Client: Which surface of the target does this binder cover?

Consultant: It covers a patch of strands on an IS200/IS605 family transposase from bacteria, along with neighbouring positively charged loops and a helix. The structures and binding changes here all come from a model's predictions, not from measurements.

Client: The target sequence is: MDYRYGSHTVYQIEYHFVWVTKYRYKVLQGEVALRVRELVRQTCEAFEIRIVKGVVSSDHVHILVSAPPELAPSEIMRRLKGRTASKLFEEYSHLKKRFWGRHLWARGYFCATVGQMTEEMIKQYLEHHFEPSRDDNFRAEPPSRDAS

The starting 72-residue minibinder is: ESIEEEAMRAIAALVIKEDFSTVFKYAKKLRKEMGDDYDKEDDIYDKILAFAKKNGYSKTTVNNVFALVMLQ

Structure prediction before any mutation:
């Protein structure tokens, strides 16, 4: 039996991931928050992970992604946390100093597959991070707001 | 009561009952115990991990519980 050749061997798994800055430092603001979002998008694109939705808050990141089944959640998170930490420390010396050049992100991460139970739980805690009517800590303006 | 007991109840709620309301209850208690004490972040993680190892719970369970604590 060989279902690797079937027409539905390329199916996706949807995950909620949440991870938090070390010590919950509120450093993901302004241009840093925008850069985190960009780095997450770049990394996901490089590994054929589609971002369904994402929110960068001052001390944590929440993404809903669709990913190939051969990428383990731990591997996805290792790539995202590693890439973002490395690039942010290179680009923002104040972050590197604040964390003593060590860990931008706390150990661990929340991961749940999309399902009935996890959606209700996630809504209960993170609903306002996905609702347009709430203040968005990192709402990106178009780069051409220069007209003012 | 104790950080170890609260961690035990959060893990049990997640693994045995899949009762996320109870997981959040104990995550809030653990977060409150952590306060703004940076040394307690790693200490609480290590206590959750030690309990999970002693009782055969996965690192995924540890990660999920600790992340929920940090999100409170």
């Amino acid at each position: 039996m060989d279902y690797r050749y079937g027409s539905h061997t390329v199916y996706q798994i949807e995950y909620h991931f949440v991870w938090v800055t070390k010590y919950r430092y509120k450093v993901l603001q302004g241009e840093v928050a925008l850069r985190v979002r960009e780095l997450v998008r770049q990394t996901c694109e490089a590994f054929e992970i589609r971002i369904v939705k994402g929110v960068v808050s001052s001390d944590h990141v929440h993404i809903l992604v669709s990913a190939p089944p051969e990428l383990a959640p731990s591997e996805i998170m290792r790539r995202l946390k590693g890439r973002t930490a490395s690039k942010l420390f290179e680009e923002y010396s104040h972050l590197k100093k604040r964390f003593w050049g060590r860990h931008l992100w706390a150990r661990g991460y929340f991961c749940a597959t999309v399902g009935q139970m996890t959606e209700e739980m996630i809504k209960q805690y993170l609903e306002h991070h996905f609702e347009p009517s709430r203040d968005d800590n990192f709402r990106a303006e178009p780069p051409s707001r220069d007209a003012s | 009561e104790s950080i170890e007991e609260e961690a035990m109840r959060a893990i049990a709620a997640l693994v045995i009952k899949e009762d996320f309301s109870t997981v959040f209850k104990y995550a809030k208690k653990l977060r409150k115990e952590m306060g703004d004490d940076y040394d307690k972040e790693d200490d609480i993680y290590d206590k959750i991990l030690a309990f999970a190892k002693k009782n055969g719970y996965s690192k995924t369970t540890v990660n999920n519980v600790f992340a929920l604590v940090m999100l409170q």

Is the first candidate, D42W/N64W, predicted to bind worse than this working design?

Consultant: Yes, worse. Binder D42, in helix 3, forms salt bridges with target K22 and R107, while N64, in helix 4, rests against target F110 and hydrogen-bonds to the C111 backbone. The candidate has no reliable placement. Lost charge pairing or added tryptophan bulk could be responsible, but the edits cannot be separated.

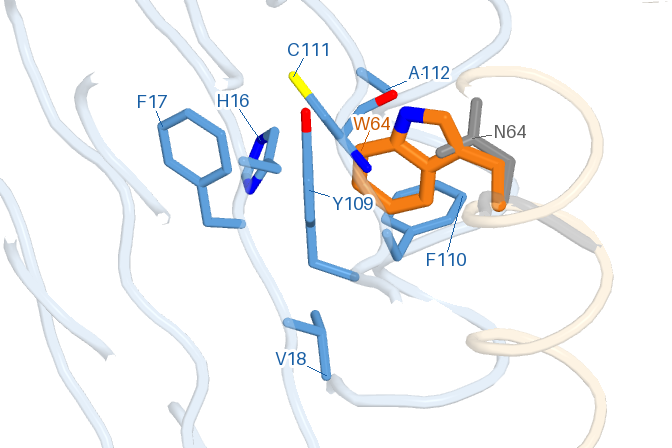
N64W is laid onto the earlier pose, with the old side chain gray, the new one orange and target residues, including F110 and C111, blue. Throughout, dashed lines are the polar contacts of just the one model drawn; a bond that most other predictions lack is treated as absent in the text.

Client: Up, down, or flat: predicted binding after A7F?

Consultant: Down. Binder A7, in helix 1, has no steady contact with the target, and the candidate's docking is uncertain, so the contacts don't explain the loss.

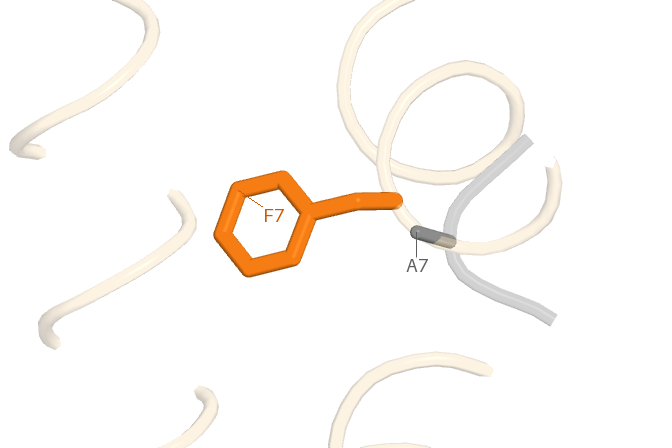
A7F is shown with no target residue close enough to draw.

Client: Weaker or stronger in the model: the binder with L68R/L71A?

Consultant: Much weaker. Both leucines are in helix 4, L68 lying against target F110 and L71 against target V18, V20 and H60. No dependable complex emerges. Adding charge and trimming a side chain probably spoil this largely nonpolar packing, though each edit's share is unknown.

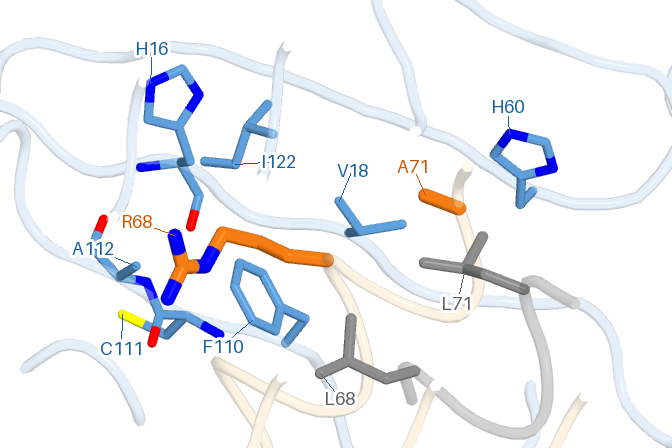
L68R/L71A is overlaid on the earlier pose near target V18, H60 and F110.

Client: So if I introduce L68N alone, does predicted binding go down?

Consultant: Yes, it drops sharply. The model can no longer place the binder confidently. Asparagine is close to leucine in size but polar, which suggests that target F110 needs a hydrophobic partner here.

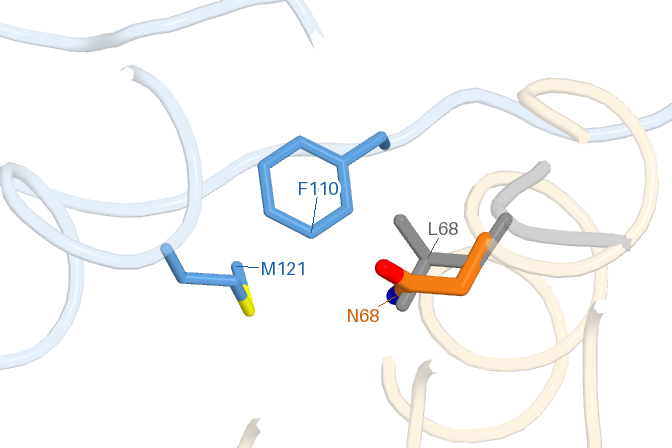
L68N is overlaid on the earlier pose beside target F110 and M121.

Client: Is E41R expected to bind worse than the working design?

Consultant: Yes, worse. Binder E41, in helix 3, lies against target K22, forms a salt bridge with it and hydrogen-bonds to the target's Y23 backbone. The arginine's position is uncertain, but it would plausibly turn attraction to that lysine into repulsion.

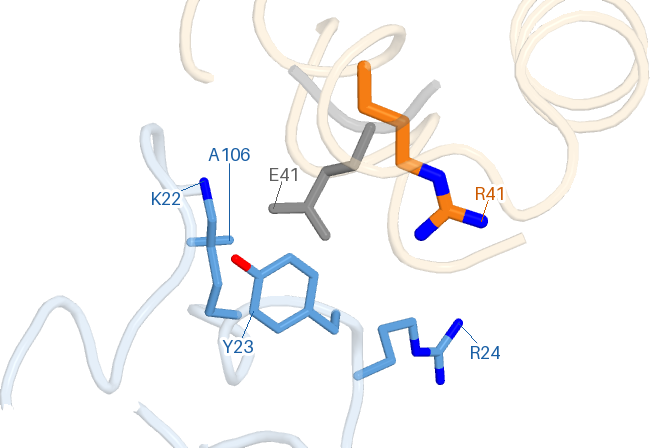
E41R is shown with target K22, Y23 and R24.

Client: Does modelled binding go up, go down or stay flat after M70F?

Consultant: It goes down. Binder M70, in helix 4, leans on target R24 and hydrogen-bonds to it through its own backbone. With phenylalanine there is no trustworthy pose; perhaps the rigid ring is too bulky for the space.

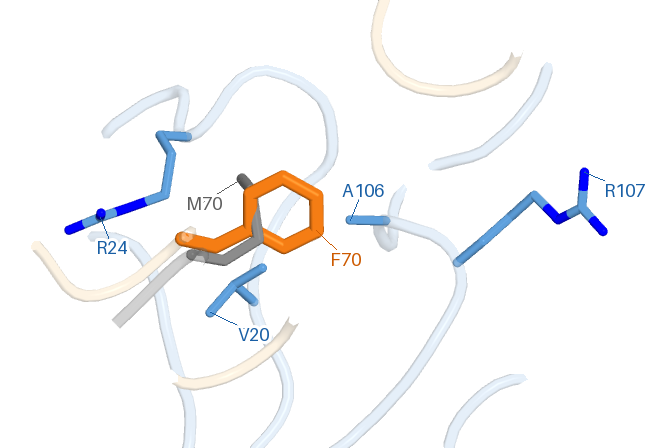
M70F is shown with target V20, R24, A106 and R107.

Client: Weaker or stronger: the prediction for L71D?

Consultant: Weaker. The leucine's packing against target V18, V20 and H60 gives way to an uncertain arrangement. Aspartate is shorter and charged, and removing its water beside those valines is probably costly.

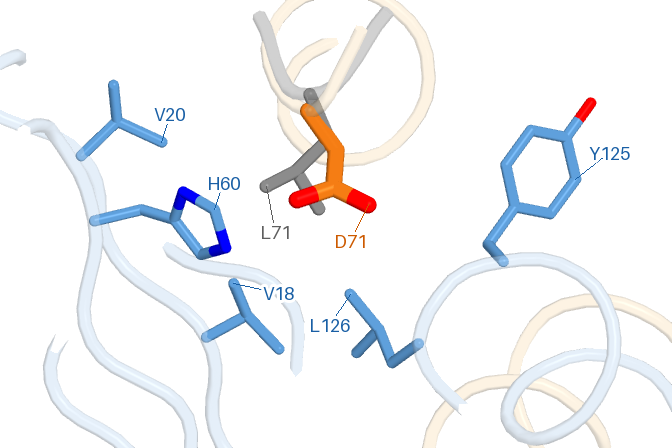
L71D is overlaid on the earlier pose among target V18, V20 and H60.

Client: If I introduce I3L/T60Q, does computed binding fall?

Consultant: No, it rises greatly. Binder position 3, in helix 1, has no steady target contact before or after. T60, in helix 4, has none either, but Q60 packs against target Y109 and hydrogen-bonds to it. Glutamine's longer reach is a plausible explanation, although neither edit is tested alone. Both enter the working design.

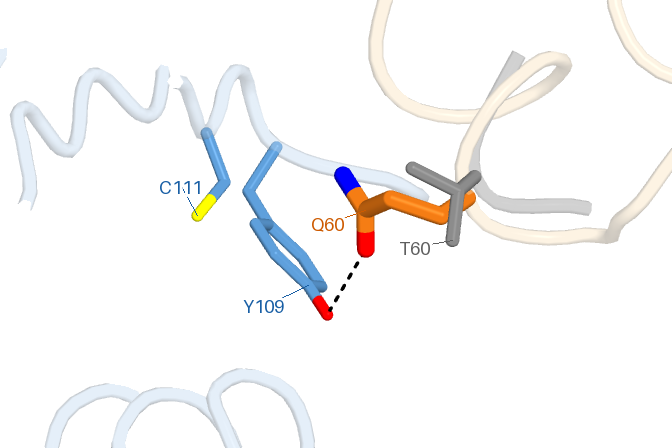
T60Q is shown with target Y109 and C111.

Client: Is Y45D/F66D predicted to be worse than this updated working design?

Consultant: Yes, far worse. Binder Y45, in helix 3, lies against target R107, and F66, in helix 4, just grazes target A106 and R107. Aspartates might seem suited to an arginine, yet no convincing complex forms. Losing the rings may cost packing at the interface or within the binder.

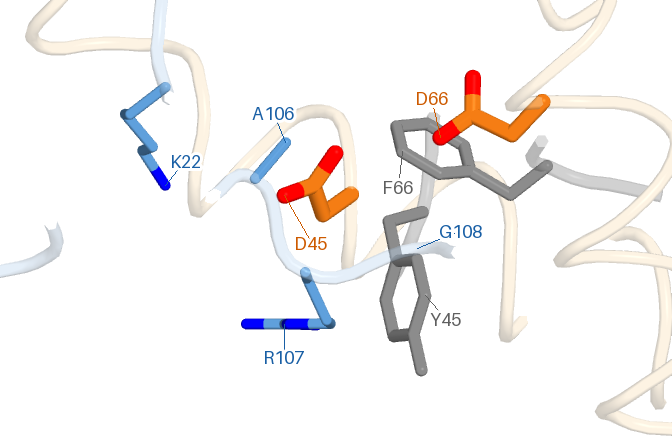
Y45D/F66D is shown with target K22, A106, R107 and G108.

Client: Up, down, or flat: expected binding after N63I?

Consultant: Down, a long way. Binder N63, in helix 4, fits against target G108 and Y109, whereas the isoleucine candidate cannot be placed reliably. Glycine leaves its backbone exposed, and a branched, nonpolar side chain may sit poorly against it.

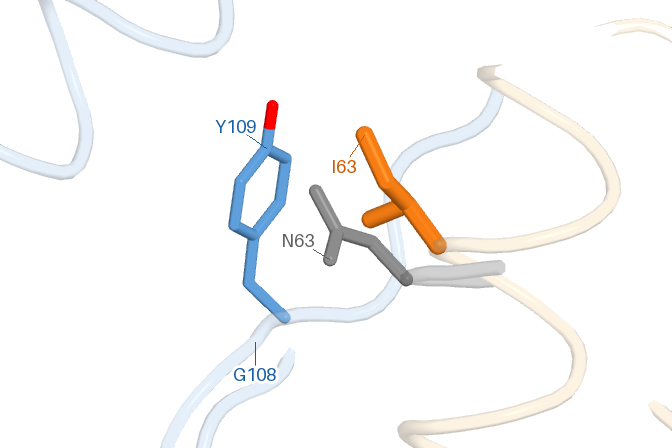
N63I is shown with target G108 and Y109.

Client: Weaker or stronger, by prediction: the binder with A67V?

Consultant: Stronger. Binder A67, in helix 4, touches target Y109 and F110. Valine keeps both and also reaches target V18, which binder L71 lets go as the pose shifts. The added methyl groups seem to fill spare hydrophobic space. A67V joins the working design.

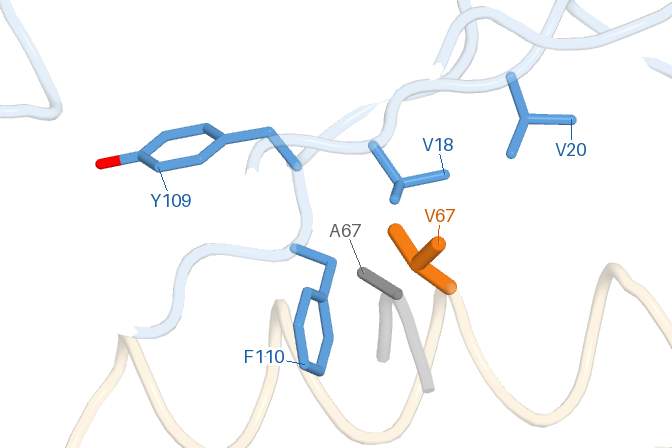
A67V is shown with target V18, V20, Y109 and F110.

Client: So if I add L71Y, does modelled binding go down?

Consultant: Yes, it drops. Binder L71 now meets target V20 and H60. Tyrosine keeps H60, loses V20, touches target V18, Y125 and L126, and hydrogen-bonds to the target backbone at L126 and E127. Those gains don't explain a drop, though leucine may simply fit better beside V20.

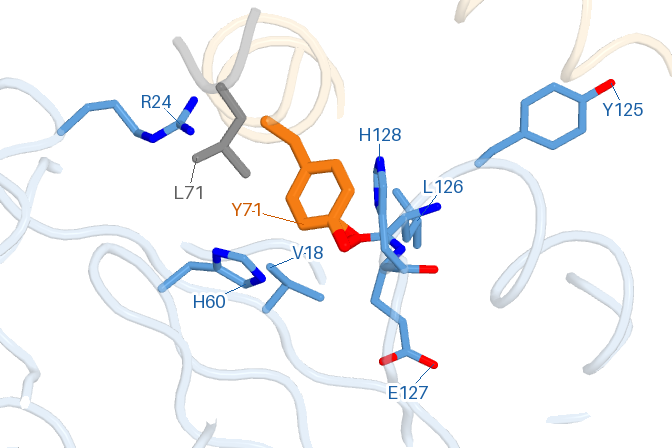
L71Y is shown with target V18, H60, Y125, L126 and E127.

Client: Is M70L a worse binder than the working design in the model?

Consultant: No, it's better. Leucine keeps the backbone hydrogen bond to target R24 but packs against target V20 instead. The pose shifts, binder L71 gains its own backbone hydrogen bond to R24, and binder R31, in helix 2, is no longer close to that like-charged arginine. Better hydrophobic packing and less repulsion may both help. M70L is carried forward.

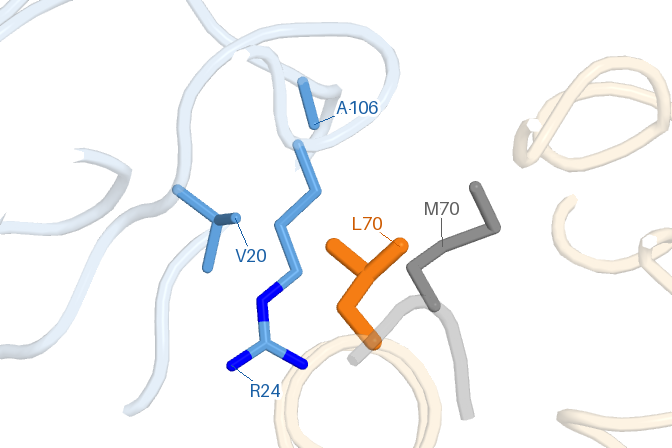
M70L is shown with target V20, R24 and A106.

Client: Up, down, or flat: computed binding after Y38E/L68D?

Consultant: Steeply down. Binder Y38, in a loop, rests on target Y23 and R24 and hydrogen-bonds to R24, while L68 covers target F110. The candidate's placement is unreliable. Aspartate beside F110 probably hurts, as asparagine does, but the effect of Y38E alone is unknown.

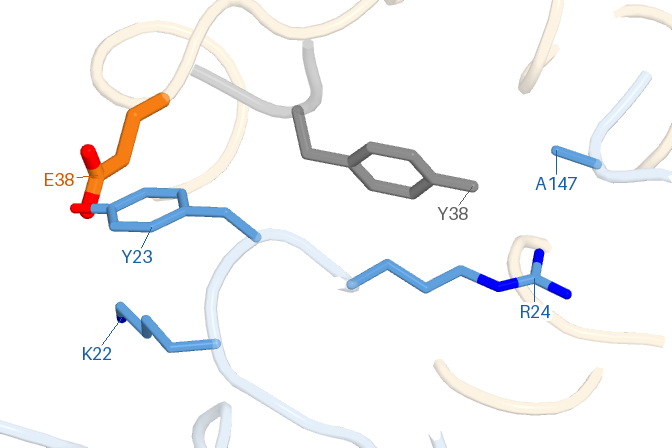
Y38E is overlaid on the earlier pose near target K22, Y23 and R24.

Client: Should I expect a weaker or stronger binder with A7F/N63D?

Consultant: The prediction is much weaker. Binder position 7 still has no steady contact, while D63 trades target G108 for packing and a salt bridge with target R107. In the shifted pose, binder R31 returns to the like-charged target R24, and binder Y38 swaps packing on R24 for target Y25. Packing is also lost between binder F20 and target Y125, and between binder E41 and target K22. These changes may outweigh the new salt bridge, but neither edit can take sole blame.

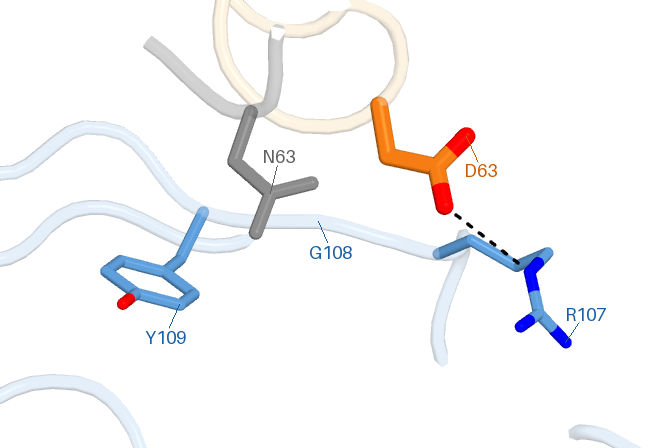
N63D is shown with target R107, G108 and Y109.

Client: And if I introduce F20L/L71A, does predicted binding go down?

Consultant: Yes, it drops heavily. Binder F20, in helix 2, lies against target M117, M121 and Y125, with a backbone hydrogen bond to Y125; L20 holds no steady contact. Binder A71 gives up target V20, H60 and R24 for a backbone hydrogen bond to target R139. The pose moves, parting binder F24 from target Y125 and bringing binder L3 and I11 onto target V55 and F110, respectively. Shrinking both side chains probably leaves too little to anchor the earlier arrangement.

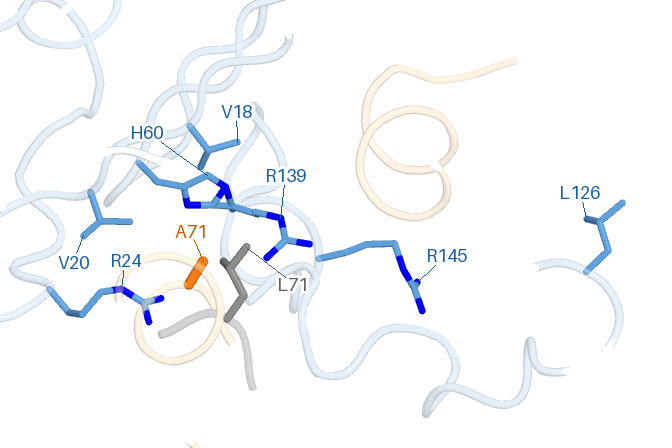
L71A is shown with target V20, R24, H60 and R139.

Client: Which design comes out best overall?

Consultant: The one carrying I3L/T60Q/A67V/M70L, which has a confidently modelled interface and is predicted to bind far better than the start.

Its sequence is: ESLEEEAMRAIAALVIKEDFSTVFKYAKKLRKEMGDDYDKEDDIYDKILAFAKKNGYSKQTVNNVFVLVLLQ

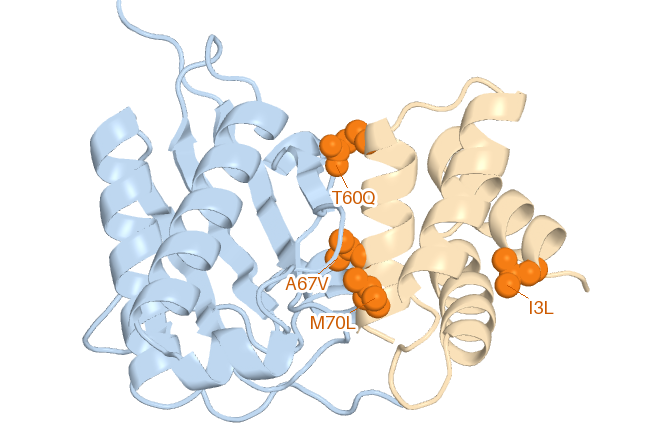
The final complex shows the target in pale blue and the binder in pale orange, with the I3L/T60Q/A67V/M70L side chains as orange spheres.

Client: What does this target want from a binder?

Consultant: The predictions favor medium-sized hydrophobic side chains along binder helix 4: V67 against target V18, Y109 and F110, L68 on F110, L70 on V20, and L71 on V20 and H60. Neutral amides border them, with binder Q60 reaching target Y109, N63 on G108 and N64 bonding to the C111 backbone.

Farther out, the favored design keeps binder aromatics F20 and F24 on target Y125, Y38 on Y23 and R24, and Y45 and F66 on R107. Binder acids E41 and D42 pair with target K22, and D46 with R107. Among these outer positions, only E41 is tested alone.

The predictions argue against polar replacements for L68, aspartate at 71, aromatic rings at 70 or 71, a positive charge at 41, isoleucine at 63 and phenylalanine at 7. They appear to favor a close fit over extra hydrogen bonds or salt bridges that come at the expense of existing packing.